# Minibinder designs against a Bacillaceae DUF2524 family protein

Target, a DUF2524 family protein from Bacillaceae (possibly one domain of it): MMAIYKQMDAMLSKVEETIAMARSEWEEGQKLEYYDQEEYSLLQQRINEVEDELSHLLRSTTPQQRVELERAQARLRQMQNAMILGQ

Starting binder: SKLAKEAIEEFGEIIKKYGKLLDEAEEEEDIEKEAELVDEAKSELKKLAKKVKDDKEAAKELLEYAKKTKSKTKNWGLRFVINMFMKDLQSLL

Predicted complex (target, then binder):
């Protein structure tokens, strides 16, 4: 099996971890009726970093490999939009 | 309490071990190793959360220590597993 599949799985895990962290902070802010602006800023920077890494990996994939990565990209963007609107 | 002190020590050992390993994997740009290490650290912290499951006072002390540790942690994989651990502890309270 080629190393690209392991790289894709690891990248998808990083995306899921990033979304989970962002959702966790969003949920805490809803519960407390207060959003930690420093943590929000760090998470937005992290989302941008992860999106850049994902974009780089996408350039190394075939169209068939791209579907899962593009879904992950969309999920990152959706989480980022939710964070902006949920403030 | 004695349980809280023991749990905090174990938490610190786990964070020290995986923090070093995750930093090394990140420096080498080995994302596959990063993912493996995150899974391992998450498993170890889930076991630790179970050890304080029936002692809410110990769980609260450990949670506060984990919060302080998260705020000092730069590695995002490590921040993630600490956050999951905090969620597990919060669910006990």
């Amino acid at each position: 099996m080629m190393a690209i599949y392991k790289q894709m799985d690891a990248m998808l895990s990083k995306v899921e971890e990033t979304i989970a962290m962002a959702r966790s902070e969003w949920e805490e802010g809803q519960k407390l009726e207060y959003y930690d602006q420093e943590e929000y800023s760090l998470l937005q920077q992290r989302i941008n970093e992860v999106e850049d890494e994902l974009s780089h990996l996408l350039r190394s994939t075939t169209p068939q490999q791209r579907v899962e990565l593009e879904r992950a990209q969309a999920r990152l963007r959706q989480m980022q939009n939710a964070m902006i609107l949920g403030q | 309490s004695k349980l809280a002190k023991e749990a905090i020590e174990e938490f610190g050992e786990i964070i020290k071990k995986y923090g070093k390993l995750l930093d090394e994997a990140e420096e080498e740009e080995d994302i596959e190793k990063e993912a493996e290490l995150v899974d391992e650290a998450k498993s170890e912290l889930k076991k630790l959360a179970k050890k304080v499951k029936d002692d809410k006072e110990a769980a609260k002390e450990l949670l506060e220590y984990a919060k302080k540790t998260k705020s000092k942690t730069k590695n995002w994989g490590l921040r993630f597993v600490i956050n999951m651990f905090m969620k597990d502890l919060q669910s006990l309270l």

Every structure and effect reported here was computed, not measured.

## 1. Binder position 83

With N to G at position 83, the binder's predicted affinity for the target fell sharply. N83, on the binder's fourth helix, had rested against target M21, and the mutant had no reliable pose. Glycine removed the side chain and tends to loosen helices, either of which could explain the loss. The starting design remained the parent.

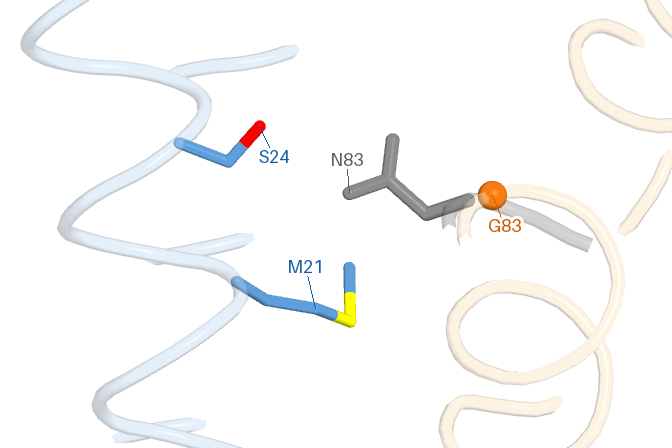
N to G at binder position 83 beside target M21 and S24, with the old side chain in gray, the new in orange and target residues in blue. The close-ups each come from a single predicted structure, whose polar contacts are dashed; a bond that most other predictions lack is treated as absent in the text.

## 2. Binder positions 32, 76 and 80

The mutations E to D at position 32, W to F at 76 and F to M at 80 made for a much worse predicted binder, with no dependable placement on the target. In the parent, E32 on helix 2 touched target K6 and Q7 and hydrogen-bonded to the Q7 backbone. On helix 4, W76 lay against target M21, L42, L43 and R46, and F80 against target E17 and M21. Shortening the acid and trading away both ring systems may have spoiled the fit, but the effects could not be separated.

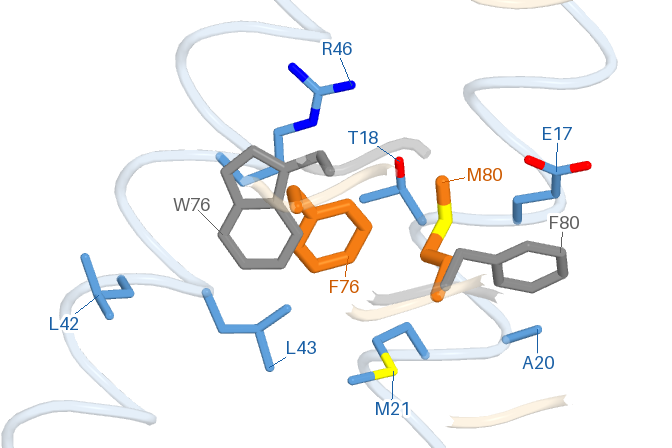
W to F at 76 and F to M at 80, with target E17, M21, L42, L43 and R46.

## 3. Binder position 2

Predicted affinity after K to E at position 2 was essentially unchanged. Neither residue, at the start of helix 1, kept up any contact with the target, which probably explains why the charge reversal mattered so little. It was not kept.

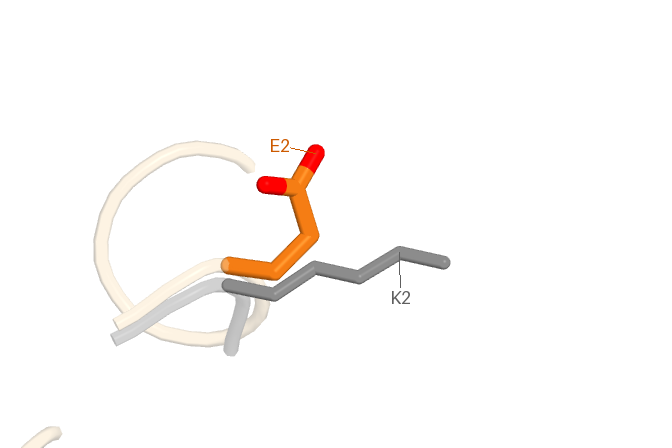
K to E at position 2, with no target residue near enough to draw.

## 4. Binder position 34

The mutant with E to R at position 34 was expected to bind about as avidly as the parent. E34, on helix 2, had formed a salt bridge with target K14. Arginine lay against K14 and paired with target E17 instead, bringing its positive charge close to target K14 and R46. Elsewhere, binder V38 gained contact with target E17, and binder K70 paired with target E25. The gains and the repulsion may have cancelled, and the parent stayed.

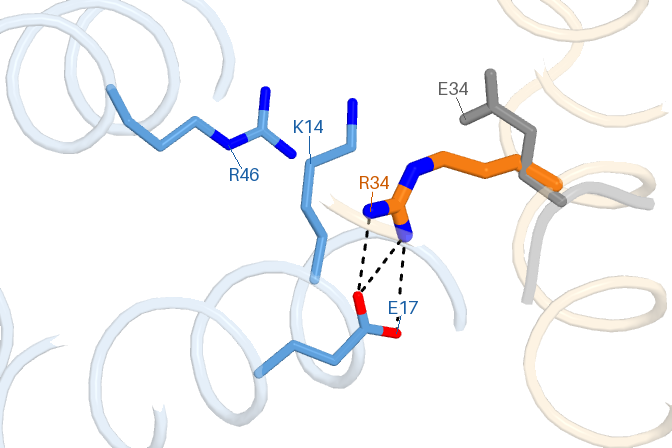
E to R at position 34, with target K14, E17 and R46.

## 5. Binder positions 79, 80 and 83

The variant with R to N at position 79, F to H at 80 and N to V at 83 fell far short of the parent in predicted binding, and its pose was uncertain. Asparagine could not reproduce the salt bridge from R79 to target E39. Histidine offered target M21 a smaller, more polar ring, and valine, also facing M21, is less suited to helices than most nonpolar residues. Any of these could have contributed.

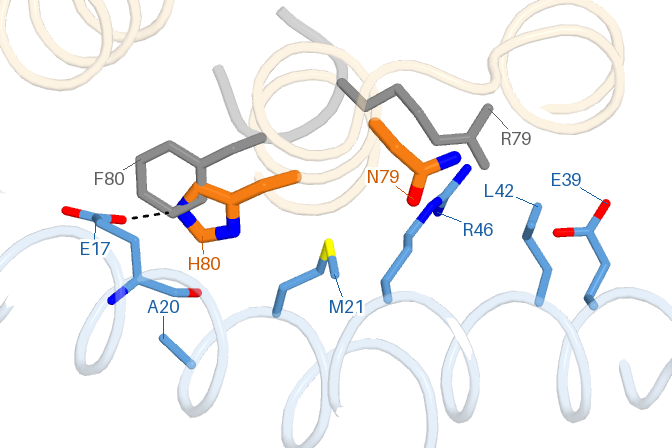
F to H at 80 and R to N at 79, with target E17, M21, E39 and R46.

## 6. Binder positions 8, 59 and 85

Following I to K at position 8, A to I at 59 and F to L at 85, predicted binding was enhanced. These positions, on helices 1, 3 and 4, had no persistent target contact before or after, so the contacts did not explain the gain. An effect on the binder's own packing was possible, though no single mutation could be credited. All three were carried forward in the new parent.

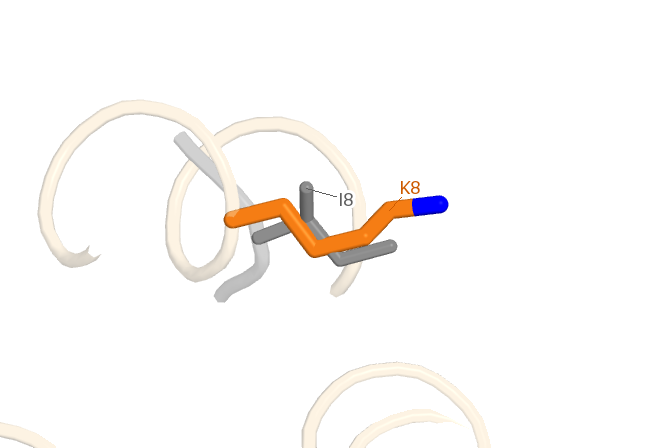
I to K at position 8, with no target residue within drawing range.

## 7. Binder positions 26, 32 and 79

When the binder carried E to F at position 26, E to I at 32 and R to H at 79, its predicted affinity dropped steeply and no clear pose emerged. E26, on helix 1, had made no lasting target contact. Isoleucine removed an acid from beside target K6 and Q7, while histidine, short and mostly uncharged, was unlikely to keep the salt bridge to target E39. Losing these charges was one plausible cause.

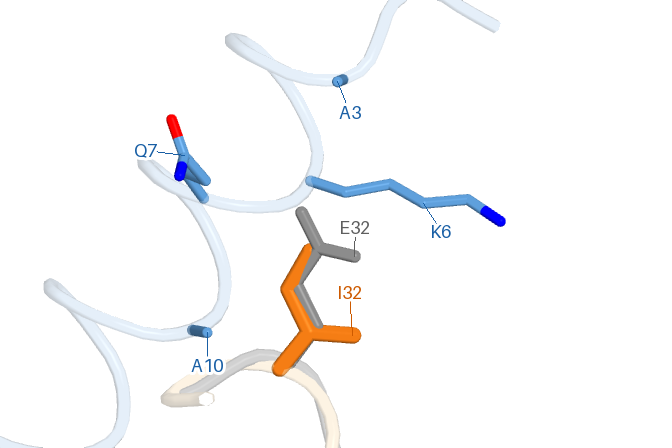
E to I at position 32, with target A3, K6, Q7 and A10.

## 8. Binder positions 34, 76 and 80

Combining E to I at position 34, W to F at 76 and F to Q at 80 gave what was predicted to be a far worse binder, without a trustworthy pose. Design 4 had suggested that the salt bridge to target K14 was replaceable, although isoleucine offered no alternative pairing. The smaller ring at 76 and the polar side chain at 80 may also have left target M21 poorly covered.

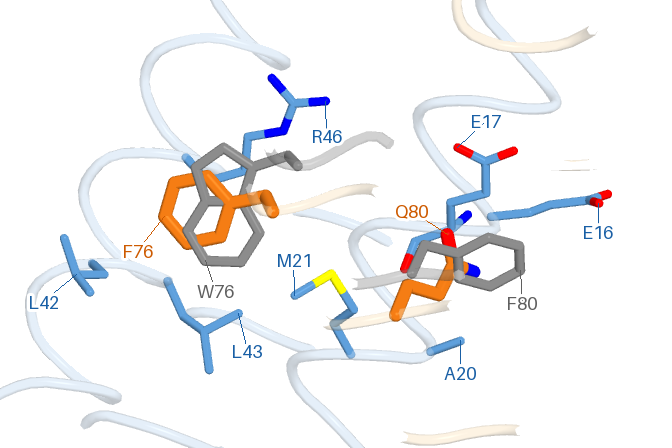
W to F at 76 and F to Q at 80, with target E17, M21, L42, L43 and R46.

## 9. Binder position 38

Computed affinity after V to N at position 38 was greatly reduced. V38, on helix 2, had only grazed target E17, whereas asparagine formed a hydrogen bond to it. The contacts therefore did not account for the loss. Valine may have supported the binder's local packing in a way that a polar residue could not, and the added hydrogen bond was evidently no compensation.

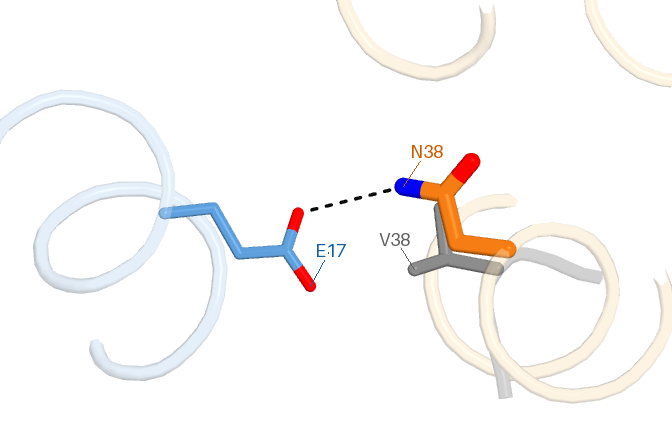
V to N at position 38, with target E17.

## 10. Binder positions 31, 35 and 76

The mutant with I to T at position 31, A to L at 35 and W to Q at 76 was expected to bind much less avidly than the parent, and it could not be placed with confidence. On helix 2, I31 had met target Q7 and A10, and A35 had sat against A10. Threonine offered less nonpolar surface, leucine may have crowded that close approach, and glutamine lacked the broad ring that had covered target M21, L42 and L43.

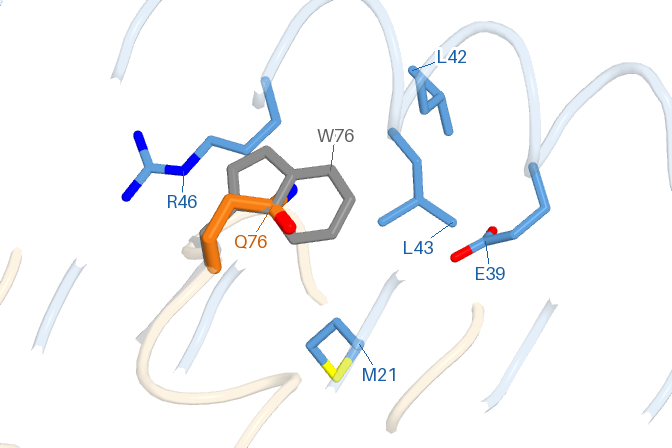
W to Q at position 76, overlaid on the earlier design's pose, with target M21, L42, L43 and R46.

## 11. Binder positions 26, 80 and 83

The variant with E to D at position 26, F to I at 80 and N to L at 83 underperformed the parent by a wide margin in predicted binding, and its pose was unresolved. Position 26 had been outside the contact surface, while F80 and N83 had both touched target M21. Replacing a flat ring and a small amide with two branched side chains may have disturbed that fit, but this design could not show which mutation mattered.

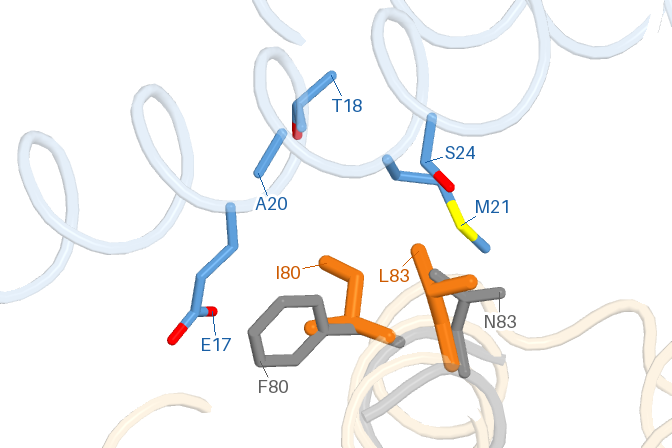
F to I at 80 and N to L at 83, with target E17, A20, M21 and S24.

## 12. Binder position 43

Following S to G at position 43, predicted binding was practically unaltered. This helix 2 position had no stable target contact with either residue. Unlike at 83, glycine was tolerated, perhaps because no interface packing was lost. The mutation was not carried forward.

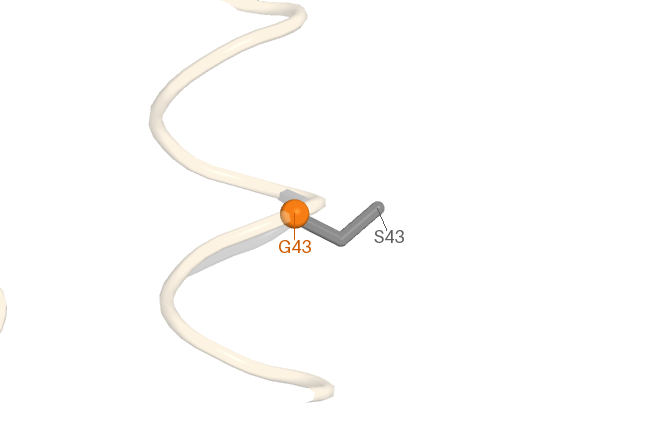
S to G at position 43, with no target residue close enough to show.

## 13. Binder positions 31, 38 and 80

With I to F at position 31, V to N at 38 and F to K at 80, predicted affinity fell heavily and the binder had no convincing pose. The mutation at 38 had been very costly alone and might have sufficed here. Phenylalanine also brought extra bulk toward target Q7 and A10, and lysine, though able in principle to pair with target E17, gave up the ring against target M21.

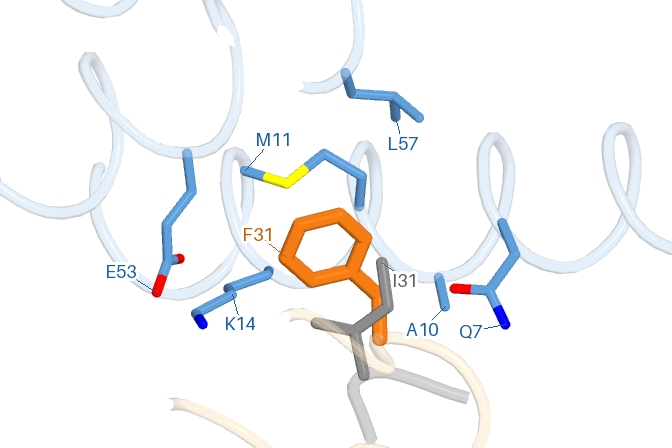
I to F at position 31, with target Q7, A10, M11 and K14.

## 14. Binder positions 31, 80 and 87

The mutations I to E at position 31, F to R at 80 and K to F at 87 produced a far worse predicted binder, whose position on the target was left in doubt. K87, on helix 4, had only brushed target S24. The other two mutations put charges where nonpolar side chains had met target A10 and M21, and the cost of burying charge was a possible explanation.

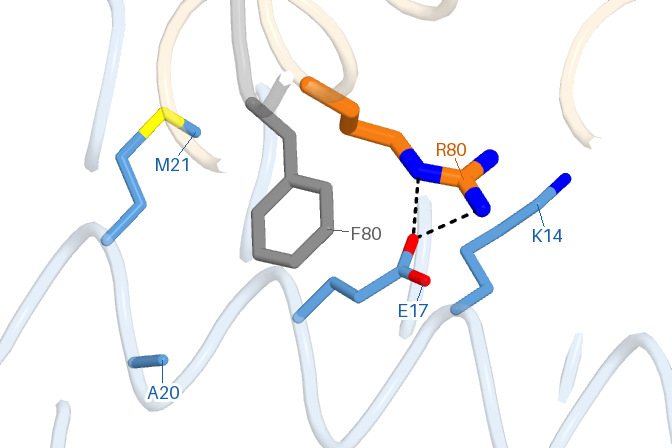
F to R at position 80, with target K14, E17, A20 and M21.

## 15. Binder positions 34, 80 and 87

Predicted affinity after E to D at position 34, F to Y at 80 and K to N at 87 was reduced. Tyrosine kept the contacts with target E17 and M21, and N87 skimmed target S24 as lysine had. The shorter D34 lost the salt bridge to target K14 and sat near the like charge of target E17, while binder I31 and E32 lost contact with target Q7. The visible damage thus lay along helix 2, although tyrosine was never tested alone.

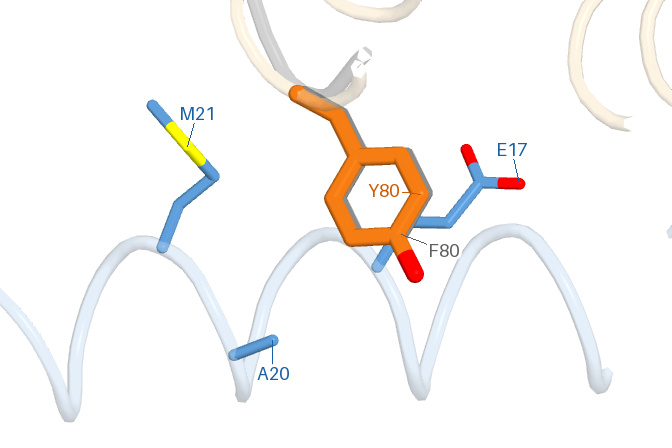
F to Y at position 80, with target E17, A20 and M21.

## 16. Binder positions 31, 76 and 87

The mutant with I to T at position 31, W to T at 76 and K to S at 87 was expected to bind far less avidly than the parent, and no reliable complex was found. All three side chains became small and polar. K87 had little contact to lose, so the likelier causes were reduced packing against target Q7 and A10 and the loss of tryptophan from the patch around target L42 and L43.

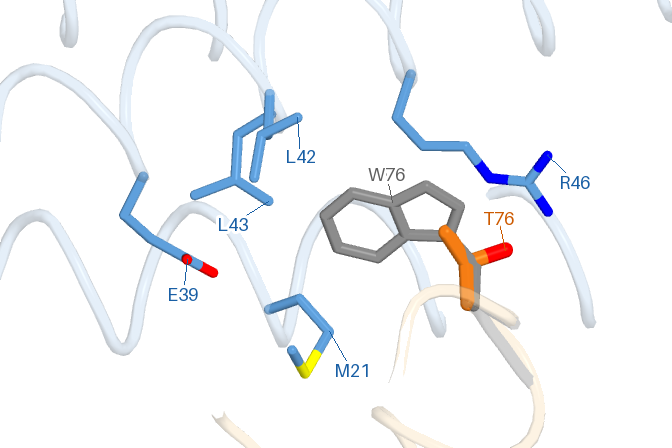
W to T at position 76, laid onto the earlier design's pose, with target M21, L42, L43 and R46.

## 17. Binder position 83

The variant with N to L at position 83 outperformed the parent in predicted binding. Leucine kept the contact with target M21 and extended it to target S24, and binder K70 on helix 3 gained a salt bridge to target E39. A nonpolar, helix-favoring side chain probably suited the methionine better than an amide did. The same mutation had been in design 11, which suggested that the loss there involved its companions, more plausibly the one at 80. This design became the parent.

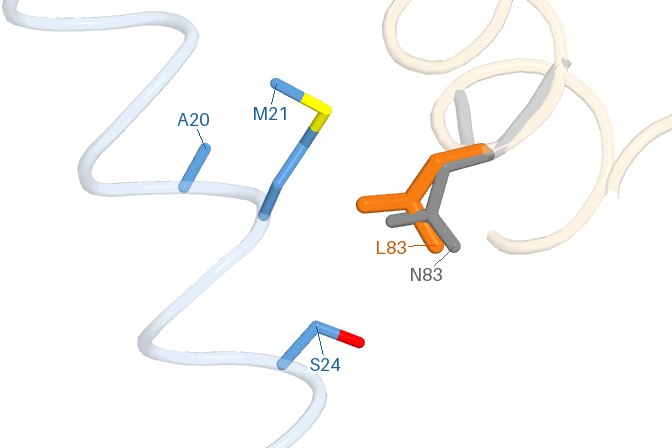
N to L at position 83, with target A20, M21 and S24.

## 18. Binder positions 32, 80 and 83

Following E to G at position 32, F to W at 80 and L to I at 83, predicted binding was severely reduced and the pose became uncertain. Glycine removed the side chain that had met target K6 and Q7. Tryptophan added bulk beside target M21, and isoleucine branched closer to the backbone than leucine. Retaining nonpolar character at 80 and 83 was not enough in this combination.

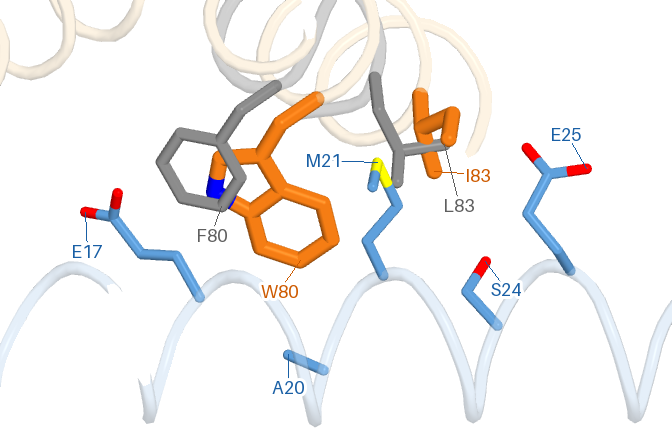
F to W at 80 and L to I at 83, with target E17, A20, M21 and S24.

## 19. Binder positions 38, 79 and 83

When the binder carried V to T at position 38, R to A at 79 and L to F at 83, its predicted affinity fell sharply. The pose shifted, and T38 had no steady target contact. A79 touched target M21 and R46 in place of the salt bridge to target E39, and F83 reached target A20 as well as M21 and S24.

Binder K70 exchanged target E39 for E25 and met M21, while binder E26 approached the like charge of target E49. Binder A35 lost target A10, and binder W76 lost target M21. The new contacts apparently did not repay the loss of these and of both E39 salt bridges.

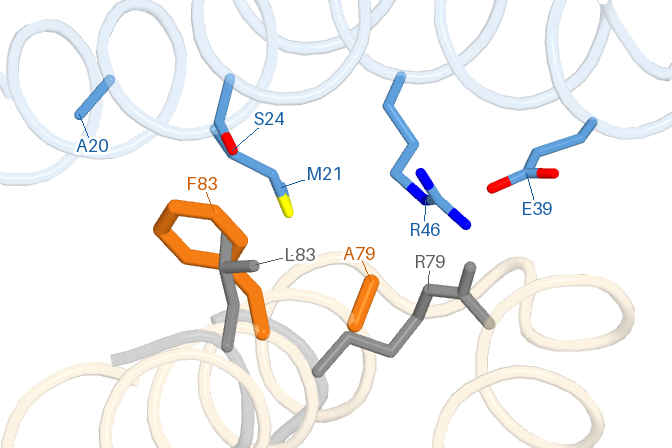
L to F at 83 and R to A at 79, with target A20, M21, S24, E39 and R46.

## The best design

Design 17 was the best overall, with a confidently modelled interface and much better predicted binding than the start. It carried I to K at position 8, A to I at 59, F to L at 85 and N to L at 83.

Final binder: SKLAKEAKEEFGEIIKKYGKLLDEAEEEEDIEKEAELVDEAKSELKKLAKKVKDDKEAIKELLEYAKKTKSKTKNWGLRFVILMLMKDLQSLL

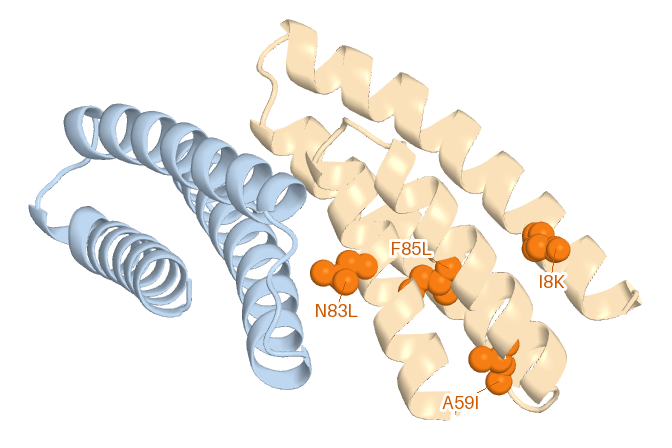
The final complex, with the target in pale blue, the binder in pale orange and side chains that differ from the start as orange spheres.

## What the predictions favored

The predictions favored nonpolar packing around target M21 from binder helix 4: W76, which also covered target L42, L43 and R46, together with F80 and L83. Leucine at 83 was the only individually demonstrated gain. Every design replacing W76 or F80 did worse, though always with other mutations present.

On binder helix 2, the favored arrangement had I31 and the small A35 against target A10, with I31 and E32 meeting target Q7 and E32 also meeting K6. Binder R79 and K70 supplied positive charge to target E39. Position 34 accepted either of two long charged residues, glutamate paired with target K14 or arginine paired with target E17.

The clearest mutations to avoid were glycine at 83 and asparagine at 38, each predicted to be very costly alone. Combinations that shrank W76, put polar residues at 80 or removed the charge at 79 were also disfavored. Away from the interface, positions 2 and 43 tolerated the mutations tried, while K8, I59 and L85 were favored as a set.